# Nanobody design against a GNAT family acetyltransferase

The target is an acetyltransferase of the GNAT family, from Pseudomonadota, and the sequence used may be a single domain of the protein. The binding site combines a helix, the face of a sheet and several loops, offering both greasy patches and charged side chains.

Target sequence: MPELTDPLKALLSFQHALQNRMVVPRPGELDPSVLVYADRPAGEPRFTYVRLEGLKVAALVNFTPSDPFEPGIPCYGIGYAVHQNFRGQGRAQSLVKAAIAELRNGLARNGIPIFHIEAIVGADNIASQHVAAATLSPDAKPGTDQYSGVPIFQYVRKIEPR

Starting nanobody, 124 residues: QVQLVESGGGLVQAGGSLRLSCAASRRIDSFYFMAWFRQAPGKEREFVAKIRIRSGKLTYGDSVKGRFTISRDKGKNTVYLQMDSLKPEDTAVYYCAAKSGGGYGGFPDYIDYWGQGTQVTVSS

Predicted complex (target, then binder):
């Protein structure tokens, strides 16, 4: 059966890539405690933001392109995860806020000052819903994920210049 | 379980054309995208082309832009790769791939389903 993409897989995979020097992330321009990695899997940009605790990835946020809501305004789907050993301390919310600021800064420098961020969160994932409500929009839109068929809430935030 | 079955591979002279097909065992509009990758002996797997099934947005690898065209037929649950102006460097096993959800997957691989591959050989 199709299922929602699980951002924890991205966190664990990034940990492996970091340990094996397959990726070399850079400090964020706005917040040096955030490490930033950009790549182009299958020809489209992906932006990854992590915070470490020692040598371990404690939290991850990534952005990948998704279909736009408005012509000419890019949309990025957001995923976020916190490693099980580091949960319960607001790490997802903190990193999402920092990652959005870094992404806005970087996209503006590259001629993209306006974009949407979309989160698709499973209806049974209360913790992720609280993060999306706090960081993206208080207005969750109920629905069904068109690919997996599971119940979800959609959160959309439009990012504009300053 | 999802099955992707490639066909249309074979031997072709340089400058020639081939059309690959990838038939899916379920409706392709249930996938976020379908794609073609290729792997030559002793080399890493390389991205060739991608199509977002619902929007039709196309993405191509730099080495094939202008020569290869990806397309879809939702009614036949099939994705195609038209390969024109073939070069010996295009010799590889070509794999069909599909992603079921939005693209938030792991590093470096984020593909949910792979076909078994079809051989393309371009002779000089």
């Amino acid at each position: 059966m199709p299922e929602l993409t699980d951002p924890l897989k991205a966190l664990l995979s990034f940990q492996h890539a970091l340990q094996n020097r397959m990726v070399v992330p850079r400090p964020g321009e706005l917040d040096p405690s955030v490490l930033v990695y950009a790549d182009r899997p299958a020809g489209e940009p992906r932006f990854t933001y992590v915070r470490l605790e020692g040598l371990k990835v404690a939290a991850l946020v990534n952005f990948t392109p998704s279909d736009p809501f408005e012509p000419g305004i890019p949309c990025y789907g957001i995923g976020y995860a916190v490693h099980q050993n580091f949960r319960g301390q607001g790490r997802a919310q903190s990193l999402v806020k920092a990652a959005i600021a870094e992404l806005r800064n970087g996209l503006a420098r590259n001629g993209i000052p306006i974009f949407h961020i979309e989160a698709i969160v499973g209806a049974d994932n209360i913790a992720s819903q609280h993060v999306a409500a706090a960081t993206l929009s208080p207005d969750a839109k109920p629905g069904t994920d068109q690919y997996s068929g599971v119940p979800i809430f959609q959160y959309v935030r439009k990012i504009e210049p300053r | 379980q999802v099955q992707l079955v490639e066909s249309g591979g074979g031997l072709v002279q340089a400058g020639g054309s081939l059309r690959l097909s990838c038939a899916a065992s379920r409706r392709i509009d249930s996938f976020y995208f379908m794609a073609w990758f290729r792997q030559a002996p002793g080399k890493e797997r390389e991205f060739v082309a991608k199509i977002r099934i619902r929007s039709g947005k196309l993405t191509y690898g730099d080495s094939v832009k202008g020569r290869f065209t990806i397309s879809r037929d939702k009614g036949k649950n099939t994705v195609y790769l038209q390969m024109d102006s073939l070069k010996p460097e295009d010799t590889a096993v070509y794999y069909c791939a599909a992603k079921s959800g939005g693209g938030y997957g792991g590093f470096p691989d984020y593909i949910d389903y792979w076909g078994q591959g079809t051989q393309v050989t371009v002779s000089s």

Numbering runs sequentially along each chain, without an antibody numbering scheme. All structures, and all judgments of whether binding rises, falls or holds, are computed rather than measured.

At the start, the binder's Lys50, Arg52 and Lys57 in CDR2 form salt bridges with the target's Glu44, and Arg52 also pairs with Asp67. Framework Phe47 rests on the target's Ala42 and Gly43, CDR1 touches Tyr147, and CDR3 reaches the helix around Ser13. Each trial mutates the running best, initially this design, and is compared with it.

## Trial 1: Serine in place of Arg54

Serine in place of the binder's Arg54 is likely a large setback for predicted binding. This CDR2 arginine hydrogen-bonds to the target's Gln146 and lies against Gln146 and Tyr147. The variant has no reliable modelled placement. Serine's shorter reach may matter with the rest of the binder unchanged, and the mutation is dropped.

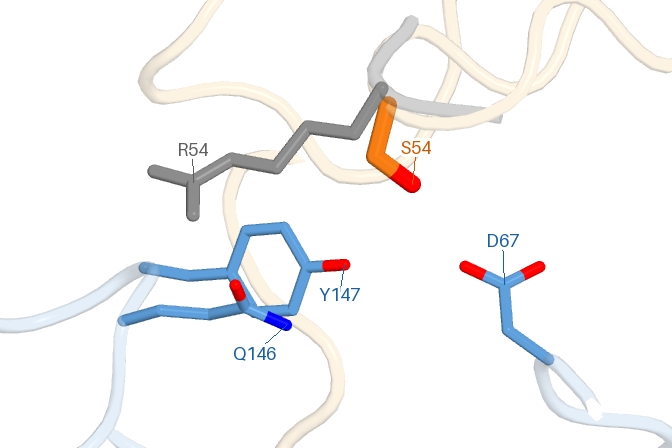
Serine in place of Arg54, laid onto the earlier pose near target Asp67, Gln146 and Tyr147, with the old side chain gray, the new one orange and target residues blue. These views use one predicted model apiece and draw its polar contacts as dashes; the description keeps to bonds found in a majority of the models.

## Trial 2: Arginine in place of Ser100

Arginine in place of the binder's Ser100 makes predicted binding much weaker. This CDR3 serine only grazes the target's Tyr147, so lost contacts explain little, and the variant cannot be placed with confidence. A long, charged side chain may disturb the loop's shape. Ser100 stays.

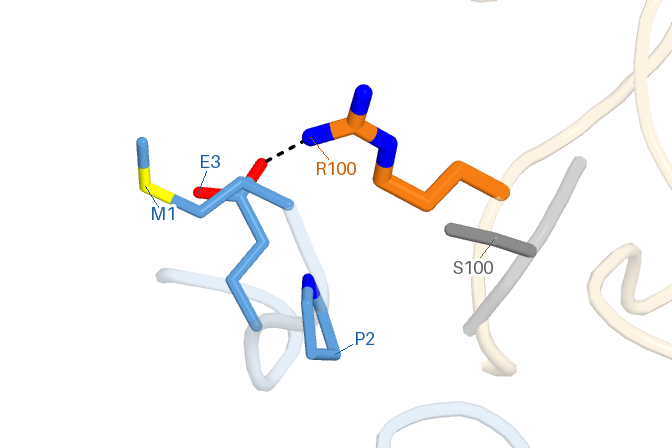
Arginine in place of Ser100, with target Met1, Pro2 and Glu3.

## Trial 3: Glycine, methionine and threonine in place of Ser55, Thr59 and Gly106

According to the prediction, glycine in place of Ser55, methionine in place of Thr59 and threonine in place of Gly106 make the binder far worse at holding the target. In CDR2, Ser55 hydrogen-bonds to the target's Asp67 and Thr59 sits against Gly43, while Gly106 in CDR3 skims the helix and Arg46. No dependable complex emerges. Losing a hydroxyl or adding bulk at either close approach could be responsible, and none of the mutations is kept.

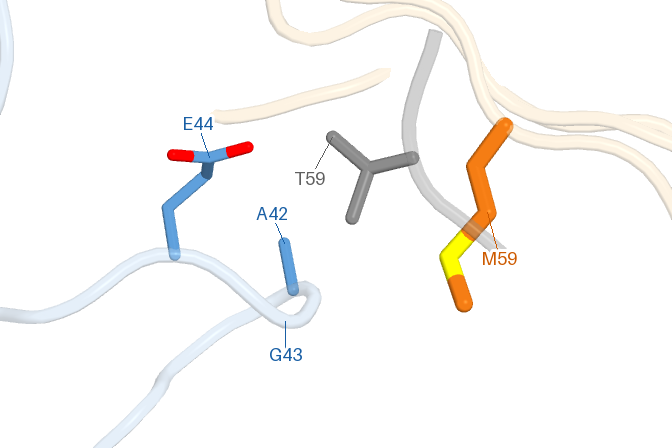
Methionine in place of Thr59, with target Ala42, Gly43 and Glu44.

## Trial 4: Glutamate in place of Phe107

Glutamate in place of the binder's Phe107 is likely a major setback in predicted binding. The CDR3 ring nestles against the target's Ser13, Phe14, Tyr37 and Arg46, and its backbone hydrogen-bonds to Ser13. With glutamate, the binder finds no convincing position. A carboxylate probably suits this partly aromatic surface poorly, despite the nearby arginine. Phe107 stays.

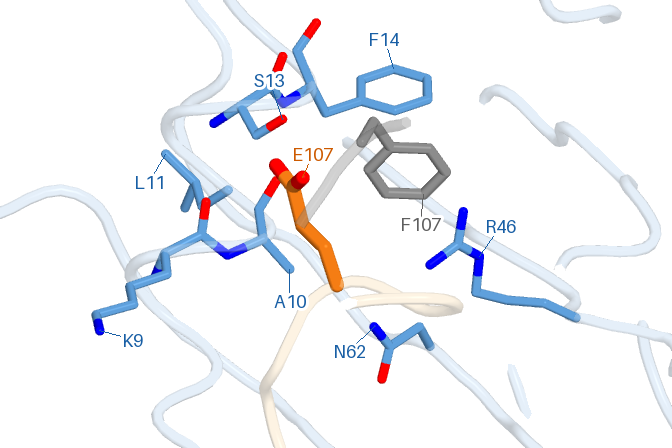
Glutamate in place of Phe107, laid onto the earlier pose near target Ser13, Phe14 and Arg46.

## Trial 5: Phenylalanine in place of Ser30

Phenylalanine in place of the binder's Ser30 makes computed binding far weaker. The CDR1 serine makes only glancing contact with the target's Tyr147. A ring could in principle stack there, but the variant's placement is uncertain, and the contacts do not say why. The mutation is discarded.

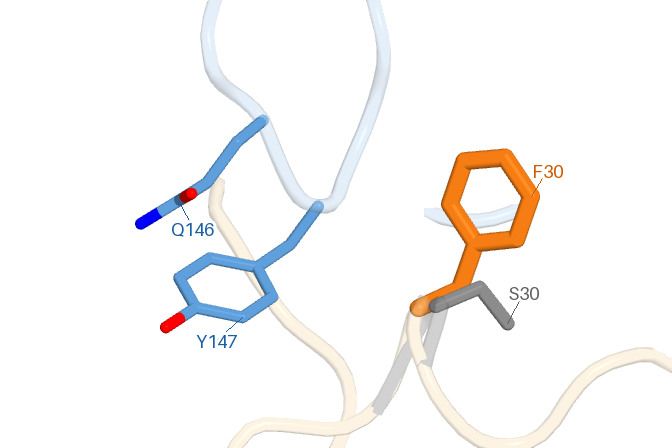
Phenylalanine in place of Ser30, laid onto the earlier pose beside target Gln146 and Tyr147.

## Trial 6: Asparagine, lysine and histidine in place of Gly102, Tyr104 and Phe107

Asparagine in place of Gly102, lysine in place of Tyr104 and histidine in place of Phe107 are predicted to leave the binder much worse at holding the target. All are in CDR3. The Gly102 backbone hydrogen-bonds to the target's Thr5, Tyr104 lies on Thr5, Gly77 and Ile78, and Phe107 covers the Phe14 and Tyr37 patch. No reliable pose remains. The more polar loop may pack less well, though no single mutation can be blamed. The starting design remains the running best.

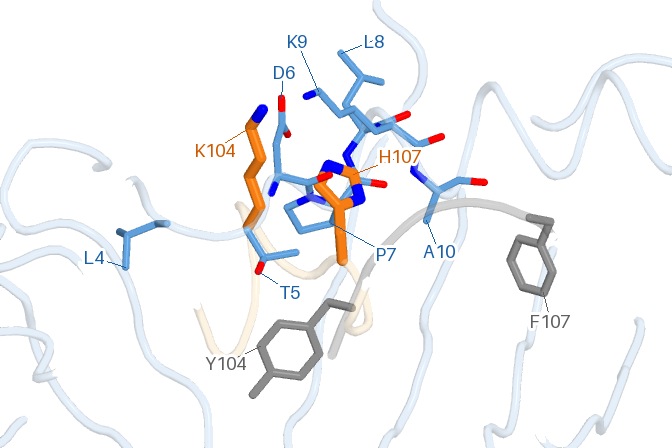
Histidine in place of Phe107 and lysine in place of Tyr104, laid onto the earlier pose with target Leu4 through Ala10.

## Trial 7: Tryptophan, leucine and glutamate in place of Ser30, Phe31 and Arg52

Tryptophan in place of Ser30, leucine in place of Phe31 and glutamate in place of Arg52 are likely a severe setback for modelled binding. The binder's CDR1 residues merely brush the target's Tyr147, whereas Arg52 bridges Glu44 and Asp67 and rests on Pro65 and Ser66. The variant has no trustworthy placement. Charge repulsion is a plausible cause, but a large ring at position 30 also fared badly alone. None is carried forward.

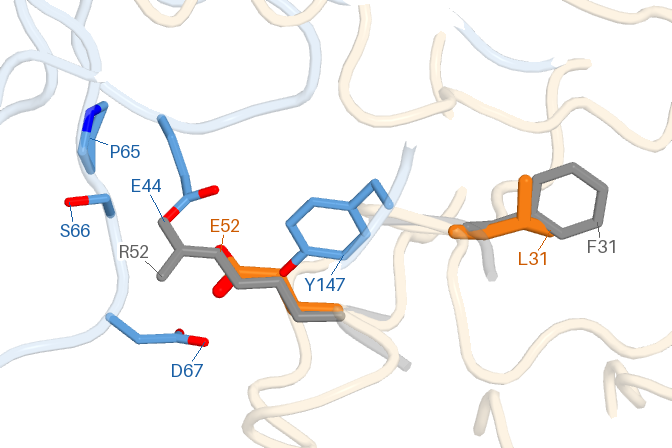
Glutamate in place of Arg52 and leucine in place of Phe31, laid onto the earlier pose near target Glu44, Asp67 and Tyr147.

## Trial 8: Glutamate in place of Gly106

Glutamate in place of the binder's Gly106 makes predicted binding much weaker. The glycine passes lightly over the target's Lys9, Ala10, Ser13 and Arg46. Although the basic residues might seem to welcome an acid, no credible complex forms. As with the earlier threonine, the loop may lack room for a side chain or need glycine's backbone freedom. Gly106 stays.

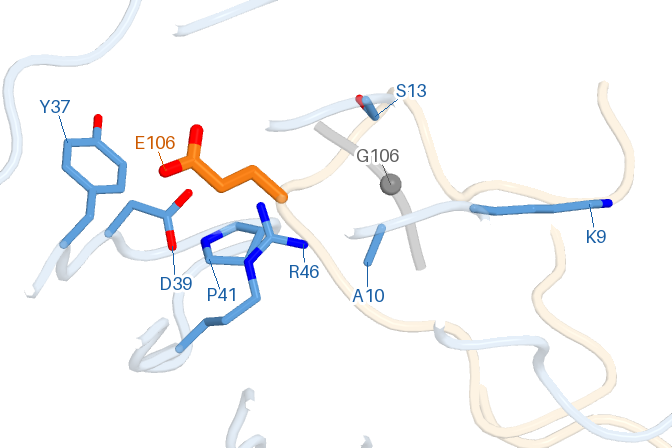
Glutamate in place of Gly106, laid onto the earlier pose near target Lys9, Ser13, Asp39 and Arg46.

## Trial 9: Serine, phenylalanine and leucine in place of Arg54, Tyr104 and Pro108

According to the prediction, serine in place of Arg54, phenylalanine in place of Tyr104 and leucine in place of Pro108 make the binder far better at holding the target. Ser54 gives up the hydrogen bond to the target's Gln146 and now hardly touches it. The ring at 104 moves from Thr5, Gly77 and Ile78 to Pro7, Ala10, Asn62 and Gly79. Leu108 keeps proline's contact with Met22, adds Ala17 and makes a backbone hydrogen bond to Ser13. The binder's Asp109 also gains a hydrogen bond to Ser13, and the Phe107 backbone gains one to Arg46.

Unlike proline, leucine has a backbone NH to donate, which may help seat CDR3 against the helix. Ser54 was harmful alone, so the CDR3 mutations probably compensate or make Arg54 unnecessary, though their shares cannot be separated. All three enter the new running best.

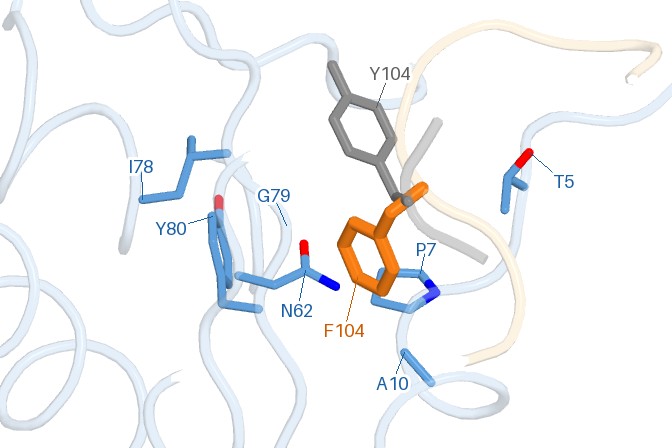
Phenylalanine in place of Tyr104, with target Thr5, Pro7, Ala10, Asn62 and Gly79.

## Trial 10: Leucine, leucine and methionine in place of Phe33, Phe107 and Leu108

Leucine in place of both Phe33 and Phe107, with methionine in place of Leu108, is likely a large setback in computed binding. The binder's Phe33, in CDR1, touches the target's Ala42. Phe107 now reaches Ala17 and Val23 as well as its earlier partners, and Leu108 lies on Ala17 and Met22. The variant cannot be positioned reliably. Every replacement is hydrophobic, which suggests that shape matters as well as greasiness. The running best is unchanged.

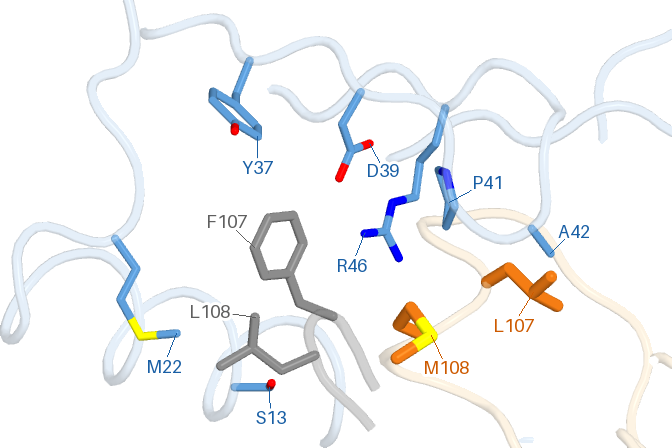
Leucine in place of Phe107 and methionine in place of Leu108, laid onto the earlier pose near target Ser13, Met22, Tyr37 and Arg46.

## Trial 11: Arginine in place of Gly102

Arginine in place of the binder's Gly102 makes predicted binding stronger. In the running best, this glycine only brushes the target's Thr5 and Tyr147. Arginine forms a salt bridge with Glu118, lies along Ile120 and Tyr147, and hydrogen-bonds to Thr5 through its backbone. The binder's Phe104 shifts from Pro7 and Ala10 to Thr64. A long nonpolar stem with a positive tip seems well matched to an acid flanked by hydrophobic residues. Arg102 joins the running best.

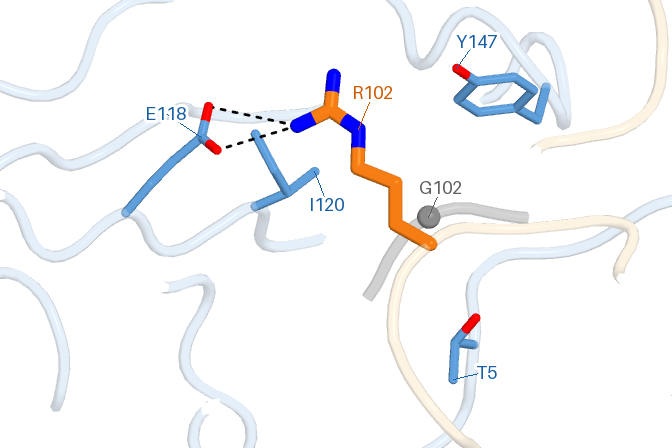
Arginine in place of Gly102, with target Thr5, Glu118, Ile120 and Tyr147.

## Trial 12: Tyrosine in place of Phe104

According to the prediction, tyrosine in place of Phe104 makes the binder about as good at holding the target as before. Phenylalanine here sits against the target's Pro41, Arg46 and Thr64. Tyrosine keeps Pro41 and Arg46 and hydrogen-bonds to the Pro41 backbone, but loses Thr64. The gain and loss may cancel, and Phe104 is retained.

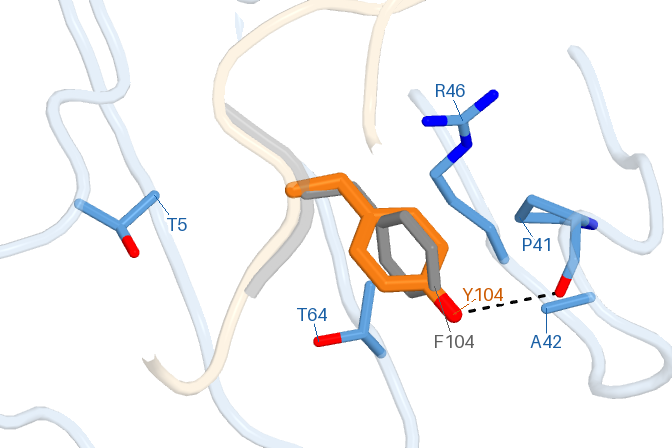
Tyrosine in place of Phe104, with target Pro41, Arg46 and Thr64.

## Trial 13: Threonine, tyrosine and methionine in place of Ser54, Arg102 and Phe107

Threonine in place of Ser54, tyrosine in place of Arg102 and methionine in place of Phe107 are likely a major setback for predicted binding. The binder's Ser54 contributes little contact, but tyrosine cannot reproduce Arg102's salt bridge to the target's Glu118, and methionine offers no flat ring to Phe14 and Tyr37. Either loss could explain why no dependable pose results. All three are dropped.

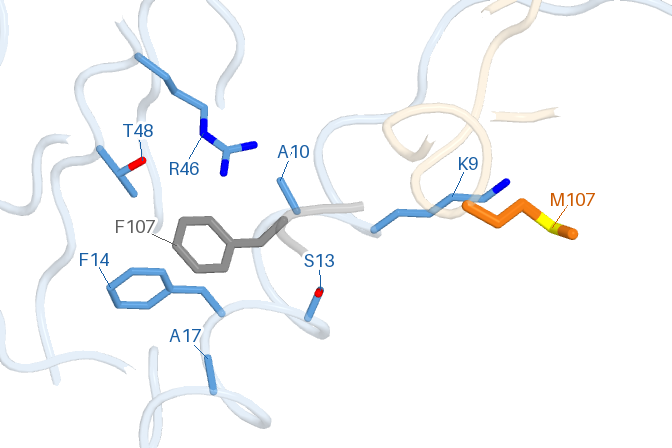
Methionine in place of Phe107, laid onto the earlier pose near target Ser13, Phe14, Ala17 and Arg46.

## Trial 14: Serine in place of Gly103

Serine in place of the binder's Gly103 makes modelled binding weaker. The glycine lightly touches the target's Thr5 and Thr64. Serine presses against Thr5, and neighbouring Arg102 loses its backbone hydrogen bond to that residue. Even a small side chain appears to nudge the loop out of position, so Gly103 stays.

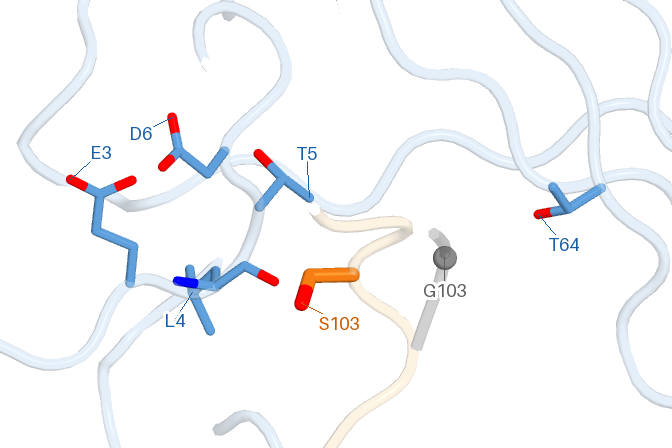
Serine in place of Gly103, with target Thr5, Asp6 and Thr64.

## Trial 15: Histidine in place of Phe107

According to the prediction, histidine in place of Phe107 makes the binder worse at holding the target. Histidine keeps the backbone hydrogen bond to the target's Ser13 and still meets Phe14, Ala17, Val23 and Tyr37. It loses the packing against Ser13 and Arg46 and the backbone bond to Arg46. Elsewhere, the binder's Phe33 gains contact with Ala42, while Tyr110 loses its hydrogen bond to the Ala42 backbone. The smaller, more polar ring probably fills this patch less well, and Phe107 stays.

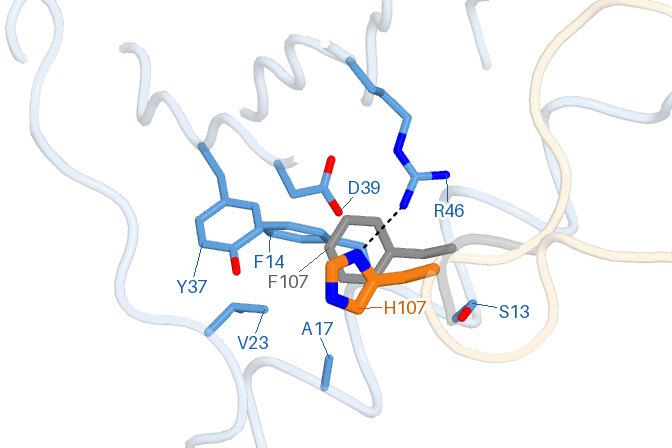
Histidine in place of Phe107, with target Ser13, Phe14, Ala17, Val23, Tyr37 and Arg46.

## The overall best design

The best design comes from trial 11 and carries Ser54, Arg102, Phe104 and Leu108. It is predicted to bind far better than the start, and its interface is modelled with confidence.

Final sequence: QVQLVESGGGLVQAGGSLRLSCAASRRIDSFYFMAWFRQAPGKEREFVAKIRISSGKLTYGDSVKGRFTISRDKGKNTVYLQMDSLKPEDTAVYYCAAKSGRGFGGFLDYIDYWGQGTQVTVSS

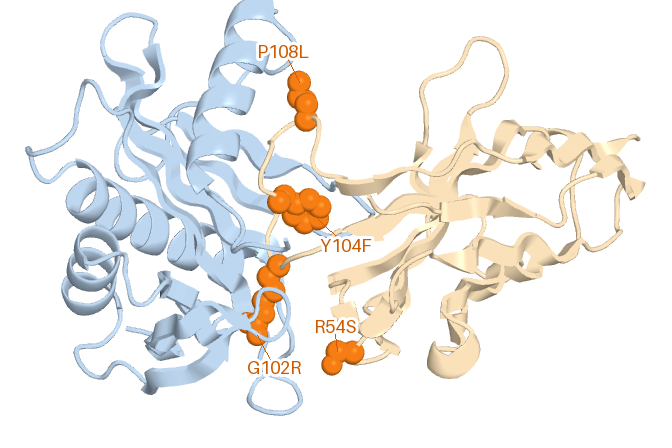
The final complex, with the target pale blue, the binder pale orange and the side chains that differ from the start as orange spheres.

## What this target wants from a binder

The predictions favor a CDR3 anchored by phenylalanine at 107, against the target's Phe14, Ala17, Val23, Tyr37 and Arg46. Every variant replacing it fares worse, including glutamate and histidine tested alone. They also favor arginine at 102 to reach the target's Glu118, and accept either phenylalanine or tyrosine at 104. Leucine at 108 fits against Ala17 and Met22, although its benefit is seen only in combination.

The binder's Lys50, Arg52 and Lys57 supply positive charge to the target's acidic Glu44 and Asp67 loops, while Phe47, Thr59 and Tyr110 cover the stretch from Pro41 to Gly43, and Tyr32 meets Tyr147. Most of these are never mutated, so their support is structural.

The predictions disfavor side chains at the binder's Gly103 and Gly106, large rings at 30, arginine at 100 and, less certainly, an acid at 52. Serine at 54 is tolerated alongside the CDR3 mutations but not alone, so that set is best kept together.